# Sequence changes in a nanobody designed against a LysR family regulator

The target was a LysR family transcriptional regulator from Marinilabiliales.

Target sequence: MTEVELHIHVNKDGKLLVTPERIHLLRLIEETGSLLTASKQVGVSYNKAWKMIDAMNSISSSPVVSKQRGGSGGGGAVVTDFGRLILDEYAVMEKVVSQFTQKFNAEINM

Starting nanobody, numbered sequentially along the chain: QVQLVESGGGVVQAGGSLRLSCAASGSGVEILAMAWYRQAPGNVRRLVAAIIVLDNDPNYEDSVRGRFTISRDNAENTVSLQMNSLKPEDTAIYYCNVLFLKPGSTIFRKSWGQGTQVTVSS

Here is the predicted structure of the unmutated complex.
Amino acid sequence: MTEVELHIHVNKDGKLLVTPERIHLLRLIEETGSLLTASKQVGVSYNKAWKMIDAMNSISSSPVVSKQRGGSGGGGAVVTDFGRLILDEYAVMEKVVSQFTQKFNAEINM
Amino acid sequence: QVQLVESGGGVVQAGGSLRLSCAASGSGVEILAMAWYRQAPGNVRRLVAAIIVLDNDPNYEDSVRGRFTISRDNAENTVSLQMNSLKPEDTAIYYCNVLFLKPGSTIFRKSWGQGTQVTVSS
Repeated sequence: MTEVELHIHVNKDGKLLVTPERIHLLRLIEETGSLLTASKQVGVSYNKAWKMIDAMNSISSSPVVSKQRGGSGGGGAVVTDFGRLILDEYAVMEKVVSQFTQKFNAEINM
Repeated sequence: QVQLVESGGGVVQAGGSLRLSCAASGSGVEILAMAWYRQAPGNVRRLVAAIIVLDNDPNYEDSVRGRFTISRDNAENTVSLQMNSLKPEDTAIYYCNVLFLKPGSTIFRKSWGQGTQVTVSS
């Protein structure tokens, strides 16, 4: 079965701000409240997950994820209000891309 | 570029209704999605509703589902937001947003309206 697959990358000032993997990480942080749990579900090391967050925060005009000091269990990560705006805008683009992908896959003869 | 003209904001009592409208103009662009965001005092803008042009597919934030209706007029590139059963927490500046392509481009672009104030009093 031949399928078209589309991926969204968002650049800011020529630097890669958002990828599907980074969005997936952000959503899992929001859902679980835990960077460690989110990193496992994405399939990256804890250190790589922090590097992904640091990259987004350094490129973005405002922090996308903030580091929170937890009582027991050490530091945590929280998606900021600005991070939620990014998730909102990305979700609209995902729906657009999904509809194009469905149309292409319905009509492809390769 | 795309120019956006918003209208329809105002002051209403809780339980009342308002209809927002946003007209998009720009030669040769392909509008992919039209959306309403809102910004409450002290907060960042958040998505309220979006309509995806290809299949005319409306999408809503959970807190407005069943109360708000987004609709689009293809002929005029106009998006409207019918807001019923308004609550004080709906008080915000409402912004129109469009996602579009310029002719010959595969790079998604966006434009924002200037915002229209909606105030819901108790």

Nothing was assayed; the structures and all effects on binding were predicted by a model.

## Round 1: L32→I + L99→S

In the binder, L32 of CDR1 lay against target V96 and F100, and L99 of CDR3 against target M93. The replacements brought a large loss of predicted affinity, and the starting design remained the parent sequence. No reliable complex emerged. Serine probably stripped hydrophobic cover from M93, although the branching of isoleucine may also have fitted poorly.

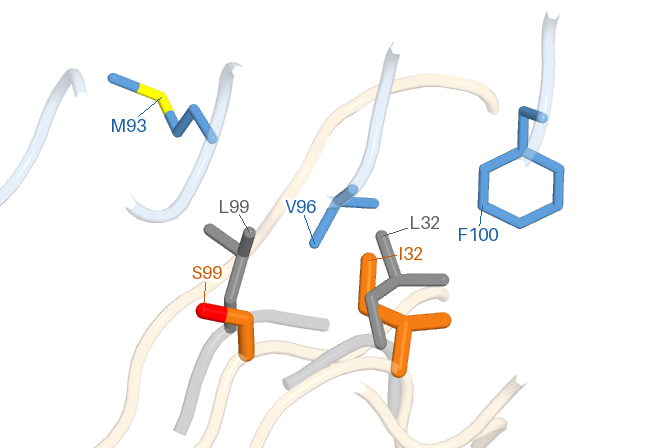
L32→I + L99→S beside target M93, V96 and F100, with old side chains in gray, new ones in orange and target residues in blue. Throughout, dashed lines are the polar contacts of just the one model drawn; some don't hold up in repeat predictions, and the text doesn't count them.

## Round 2: I52→K + L54→F

In CDR2, I52 rested on target K95, V96 and Q99, and L54 on target Q99 and F100. The predicted outcome was a steep fall in affinity, and the pair was dropped. The model could not place the nanobody with confidence. A lysine beside target K95 would invite repulsion, and phenylalanine could have added crowding.

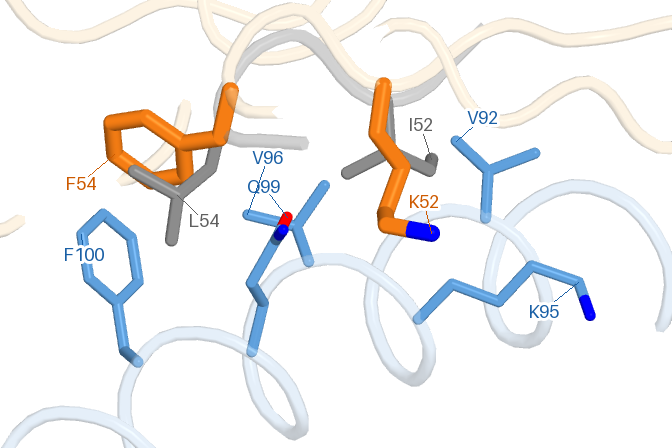
I52→K + L54→F with target V92, K95, V96, Q99 and F100.

## Round 3: L99→I + K110→R

Both replacements were in CDR3, where L99 touched target M93 and K110 lay along target E89, forming a salt bridge. Set against the parent sequence, the variant was predicted to bind less well and was not kept. I99 touched target V92 as well as M93. R110 held the salt bridge without the packing. Binder F108 gained target V96, while binder L54 lost target F100. Changed side-chain shapes may have shifted the fit even though the chemistry was conserved.

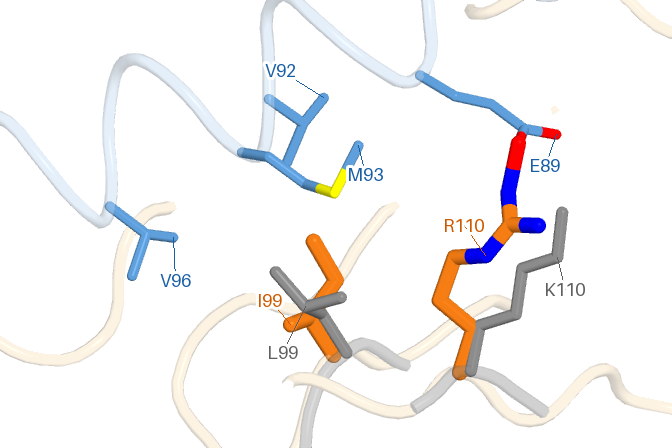
L99→I + K110→R with target E89, V92, M93 and V96.

## Round 4: D55→N + F108→S

D55 in CDR2 met target Q99 through packing and a backbone hydrogen bond, and F108 in CDR3 covered target M93 and V97. The pair lowered predicted affinity, so the parent sequence stood. N55 still touched and hydrogen-bonded to Q99, but S108 made no lasting contact. Binder framework residues Y37 and V44 lost target L85, and binder K110 lost its salt bridge. Removing a large hydrophobic side chain seemed the likelier cause.

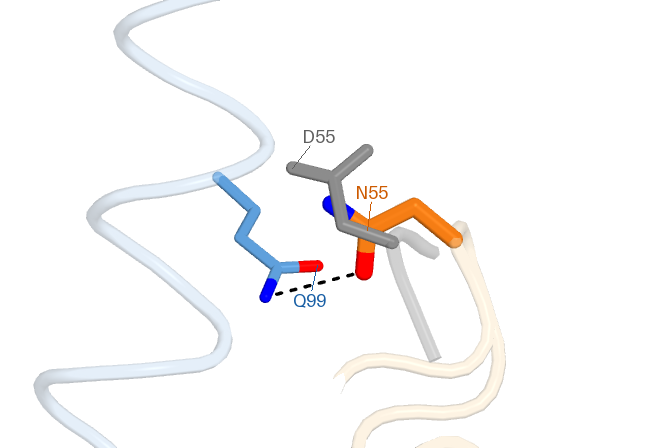
D55→N beside target Q99.

## Round 5: L54→A + D55→N

These CDR2 neighbors both touched target Q99, with L54 also reaching target F100. The prediction was essentially unchanged affinity, and the parent sequence was retained. Both new residues stayed on Q99, N55 with a hydrogen bond, while binder V44 lost target L85. A54 fell short of target F100, but binder F108 now touched it, perhaps compensating. That N55 was tolerated here pointed further toward F108→S as the problem in round 4.

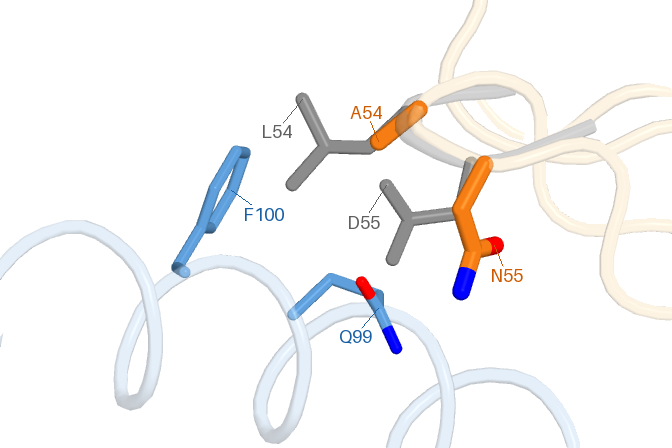
L54→A + D55→N with target Q99 and F100.

## Round 6: I52→V + D57→E

In CDR2, I52 spanned target K95, V96 and Q99, and D57 hydrogen-bonded to that same Q99. Modelled binding was about level with that of the parent sequence, which stayed in place. V52 kept K95 and V96, but neither new residue held Q99. Binder L99 and F108 both picked up target V96, which may have offset the losses.

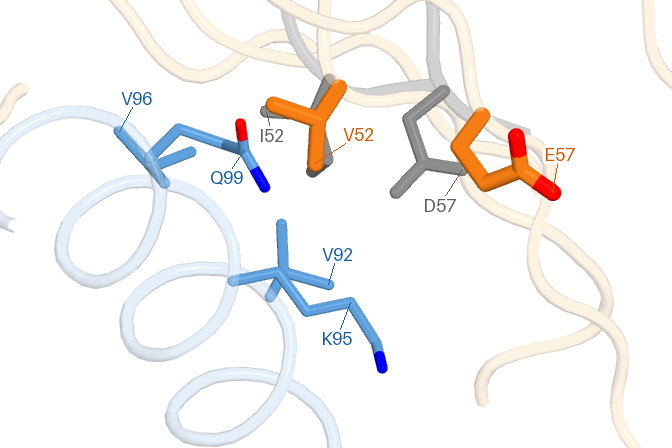
I52→V + D57→E with target V92, K95, V96 and Q99.

## Round 7: N59→K + K110→R

N59 in CDR2 touched and hydrogen-bonded to target K95, while K110 in CDR3 paired with target E89. This variant lost predicted affinity and was set aside. K59 remained against K95 without the hydrogen bond, and binder V44 lost target L85. R110 kept the packing and salt bridge and added a hydrogen bond to the E89 backbone. Placing lysine against lysine was a plausible cost, although arginine, now present in two losing pairs, could not be cleared.

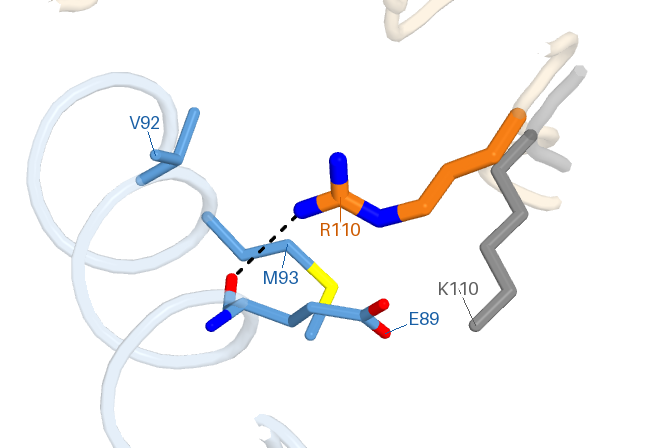
K110→R with target E89, V92 and M93.

## Round 8: L32→K + F108→D

Between them, L32 in CDR1 and F108 in CDR3 covered target M93, V96, V97 and F100. The predicted outcome was a large loss of affinity, and neither replacement was kept. There was no trustworthy bound arrangement to inspect. Burying charges on so hydrophobic a surface would probably cost them their hydration with little in return.

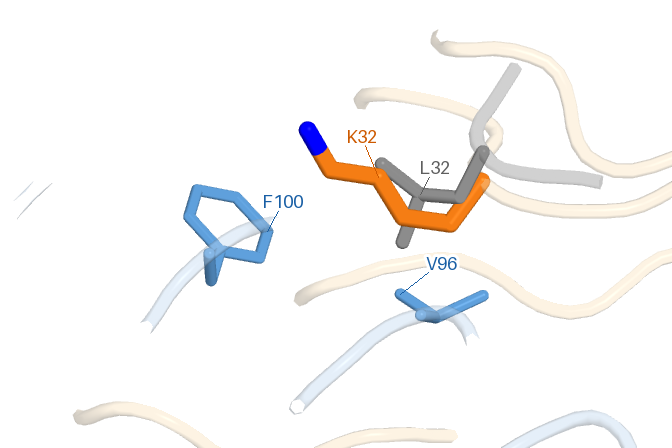
L32→K beside target V96 and F100.

## Round 9: D55→Y + F100→Y

D55 in CDR2 lay on target Q99, whereas the binder's own F100, in CDR3, had no stable contact with the target. Predicted binding was superior to that of the parent sequence, and both replacements were carried forward. Y55 preserved the packing and backbone hydrogen bond with Q99, and Y100 stayed out of contact. These contacts did not explain the gain. Tyrosine may have offered a broader surface at position 55, or Y100 may have influenced its loop.

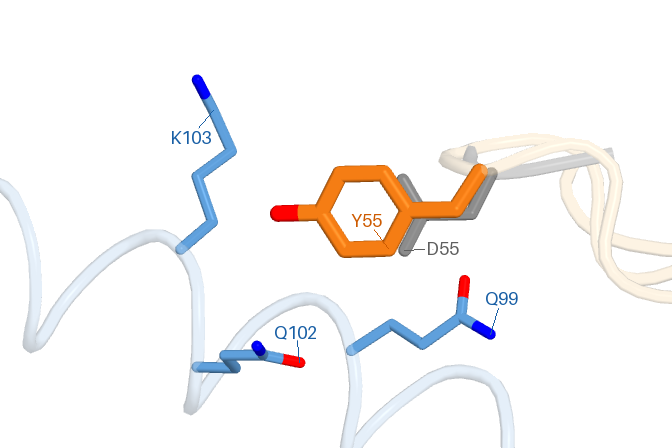
D55→Y with target Q99, Q102 and K103.

## Round 10: Y55→E + P103→R

The new Y55 in CDR2 rested on target Q99, and P103 in CDR3 made no persistent contact. The replacements reduced predicted affinity and were discarded. E55 kept the same interactions with Q99, and R103 found no partner. Binder L54, however, lost a contact with target K103 that it had in the parent sequence. The aromatic ring may have helped seat CDR2, or proline may have helped shape CDR3.

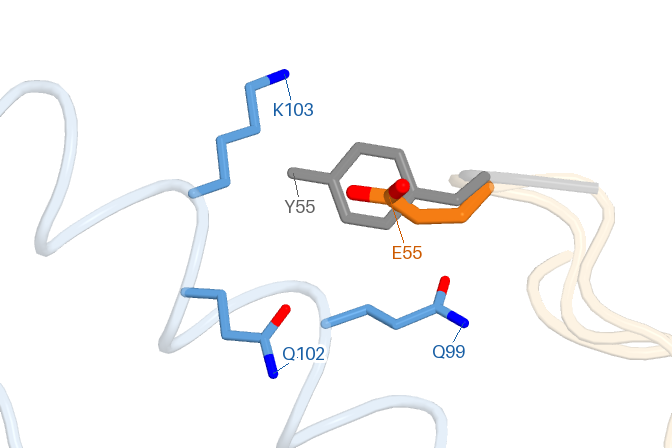
Y55→E with target Q99, Q102 and K103.

## Round 11: L54→I + L99→M

L54 in CDR2 touched target Q99, F100 and K103, and L99 in CDR3 touched target M93. A loss of affinity was predicted, so both leucines stayed. I54 no longer reached K103. M99 spread across target V92, M93 and V96, binder Y55 gained target Q102, and binder F108 gained target V96. The wider contact did not pay, possibly because isoleucine fitted less well or flexible methionine was costly to order.

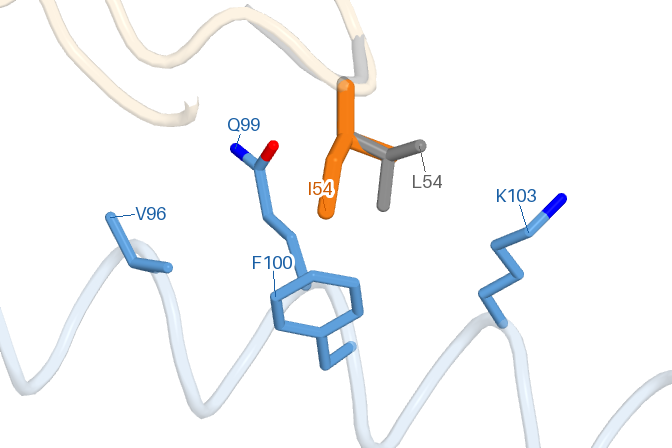
L54→I with target V96, Q99, F100 and K103.

## Round 12: A33→Q + N59→D

A33 in CDR1 only grazed target V92 and V96, and N59 in CDR2 hydrogen-bonded to target K95. Computed binding was far inferior to that of the parent sequence, which was retained. The model gave no dependable complex. Aspartate might have been expected to suit K95, so suspicion fell on glutamine crowding a small hydrophobic space, though the two effects could not be separated.

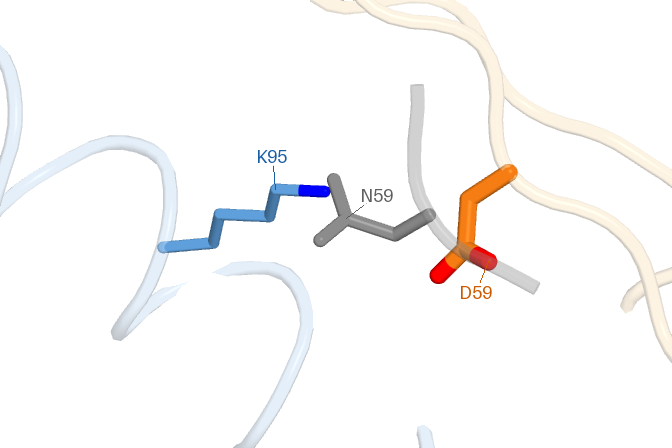
N59→D beside target K95.

## Round 13: G28→N + K110→P

G28 in CDR1 had no regular partner on the target, while K110 in CDR3 still formed its salt bridge with target E89. The variant gained predicted affinity and became the parent sequence. Neither N28 nor P110 made a lasting contact, but binder F108 added target V96. The salt bridge was evidently dispensable here. Proline may have stiffened CDR3 in a way that seated F108 better, although a contribution from N28 remained possible.

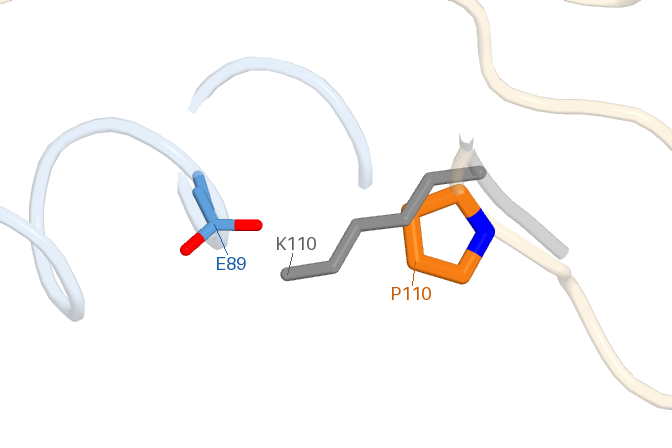
K110→P beside target E89.

## Round 14: L32→G + Y55→A

L32 in CDR1 covered target V96 and F100, and Y55 in CDR2 lay against target Q99. The predicted outcome was a sharp drop in affinity, and the variant was rejected. G32 merely brushed V96, and A55 touched Q99 without the backbone hydrogen bond. Binder D57 also lost its bond to Q99, and binder F108 left target M93 and V97 for target F100. Removing the leucine probably opened a gap that rearranged the packing, with the smaller residue at 55 perhaps loosening CDR2 as well.

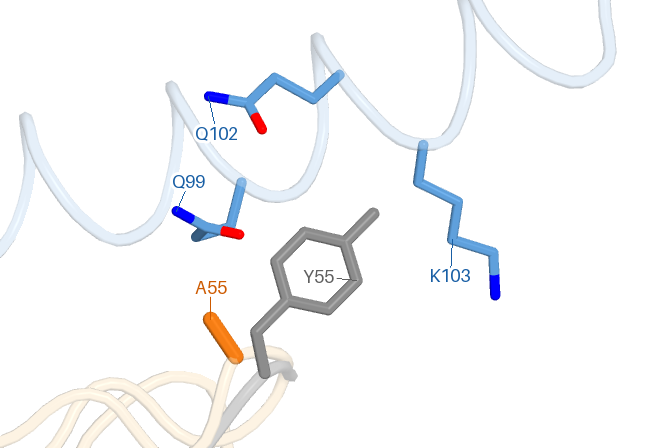
Y55→A with target Q99, Q102 and K103.

## Round 15: A33→R + I52→P

A33 in CDR1 sat just within reach of target V92 and V96, and I52 in CDR2 contacted target K95, V96 and Q99. Compared with the parent sequence, the variant was predicted to bind far more weakly and went no further. Its position on the target was uncertain. Arginine, like glutamine earlier, may have been too large and polar for position 33, and proline could have distorted the CDR2 backbone.

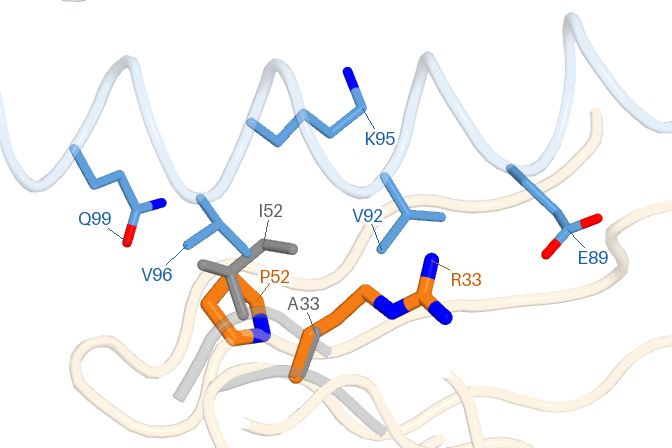
A33→R + I52→P laid onto the pose of the parent sequence, with target E89, V92, K95, V96 and Q99.

## Round 16: L101→R + F108→M

In CDR3, L101 had no sustained contact with the target, while F108 covered target M93, V96 and V97. The pair raised predicted affinity and was kept. R101 lightly touched target F100, and M108 retained only M93, so the contacts offered little explanation. Methionine, unlike the serine and aspartate tried earlier, preserved a sizeable hydrophobic side chain, which may be why it was accommodated. Neither replacement could be credited alone.

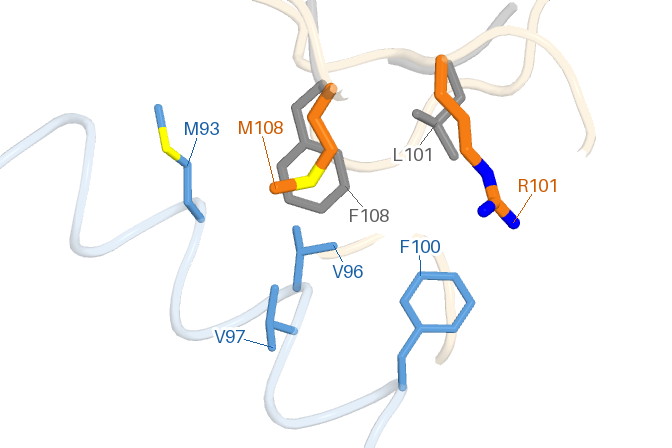
L101→R + F108→M with target M93, V96, V97 and F100.

## The resulting design

The best design came from round 16 and carried G28→N + D55→Y + F100→Y + L101→R + F108→M + K110→P. Its predicted binding was far better than that of the starting nanobody, and its interface was modelled with confidence.

Final sequence: QVQLVESGGGVVQAGGSLRLSCAASGSNVEILAMAWYRQAPGNVRRLVAAIIVLYNDPNYEDSVRGRFTISRDNAENTVSLQMNSLKPEDTAIYYCNVLYRKPGSTIMRPSWGQGTQVTVSS

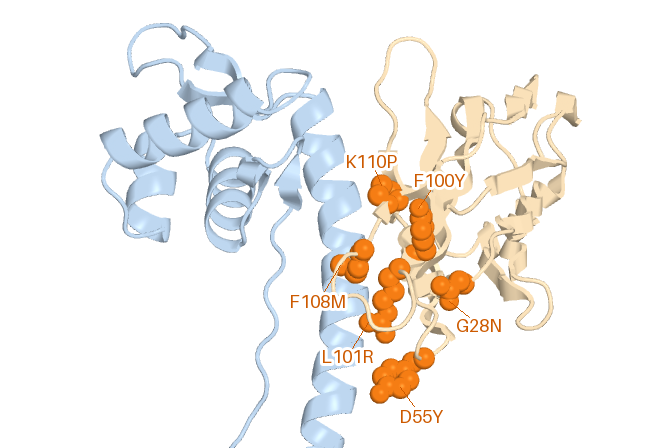
The whole final complex, with the target in pale blue, the binder in pale orange and side chains that differ from the start as orange spheres.

## What this target wants from a binder

The predictions favored hydrophobic cover for the target's helical surface at V92, M93, V96 and F100, supplied by binder L32, L47, A50, I52, L54, L99 and M108. Every variant that replaced leucine at binder position 32 or 99 fared worse. Position 52 accepted isoleucine or valine, 54 tolerated alanine, and 108 suited phenylalanine or methionine. Because replacements always came in pairs, these preferences are inferences.

Around that patch, the favored design set binder Y55 and D57 against target Q99, and neutral N59 against target K95, though without its original hydrogen bond. In the framework, Y37 and V44 touched target L85, R46 formed a salt bridge with target D88, and L47 made a backbone hydrogen bond to the same residue. These framework positions were never varied.

The predictions argued against glycine or lysine at binder position 32, long polar side chains at 33, lysine or proline at 52, a charge at 59, serine at 99, and serine or aspartate at 108. They did not require a salt bridge to target E89, since proline at binder position 110 was part of a gain. Each improving pair included a residue with no previous stable contact, so loop positions beside the interface also deserve attention.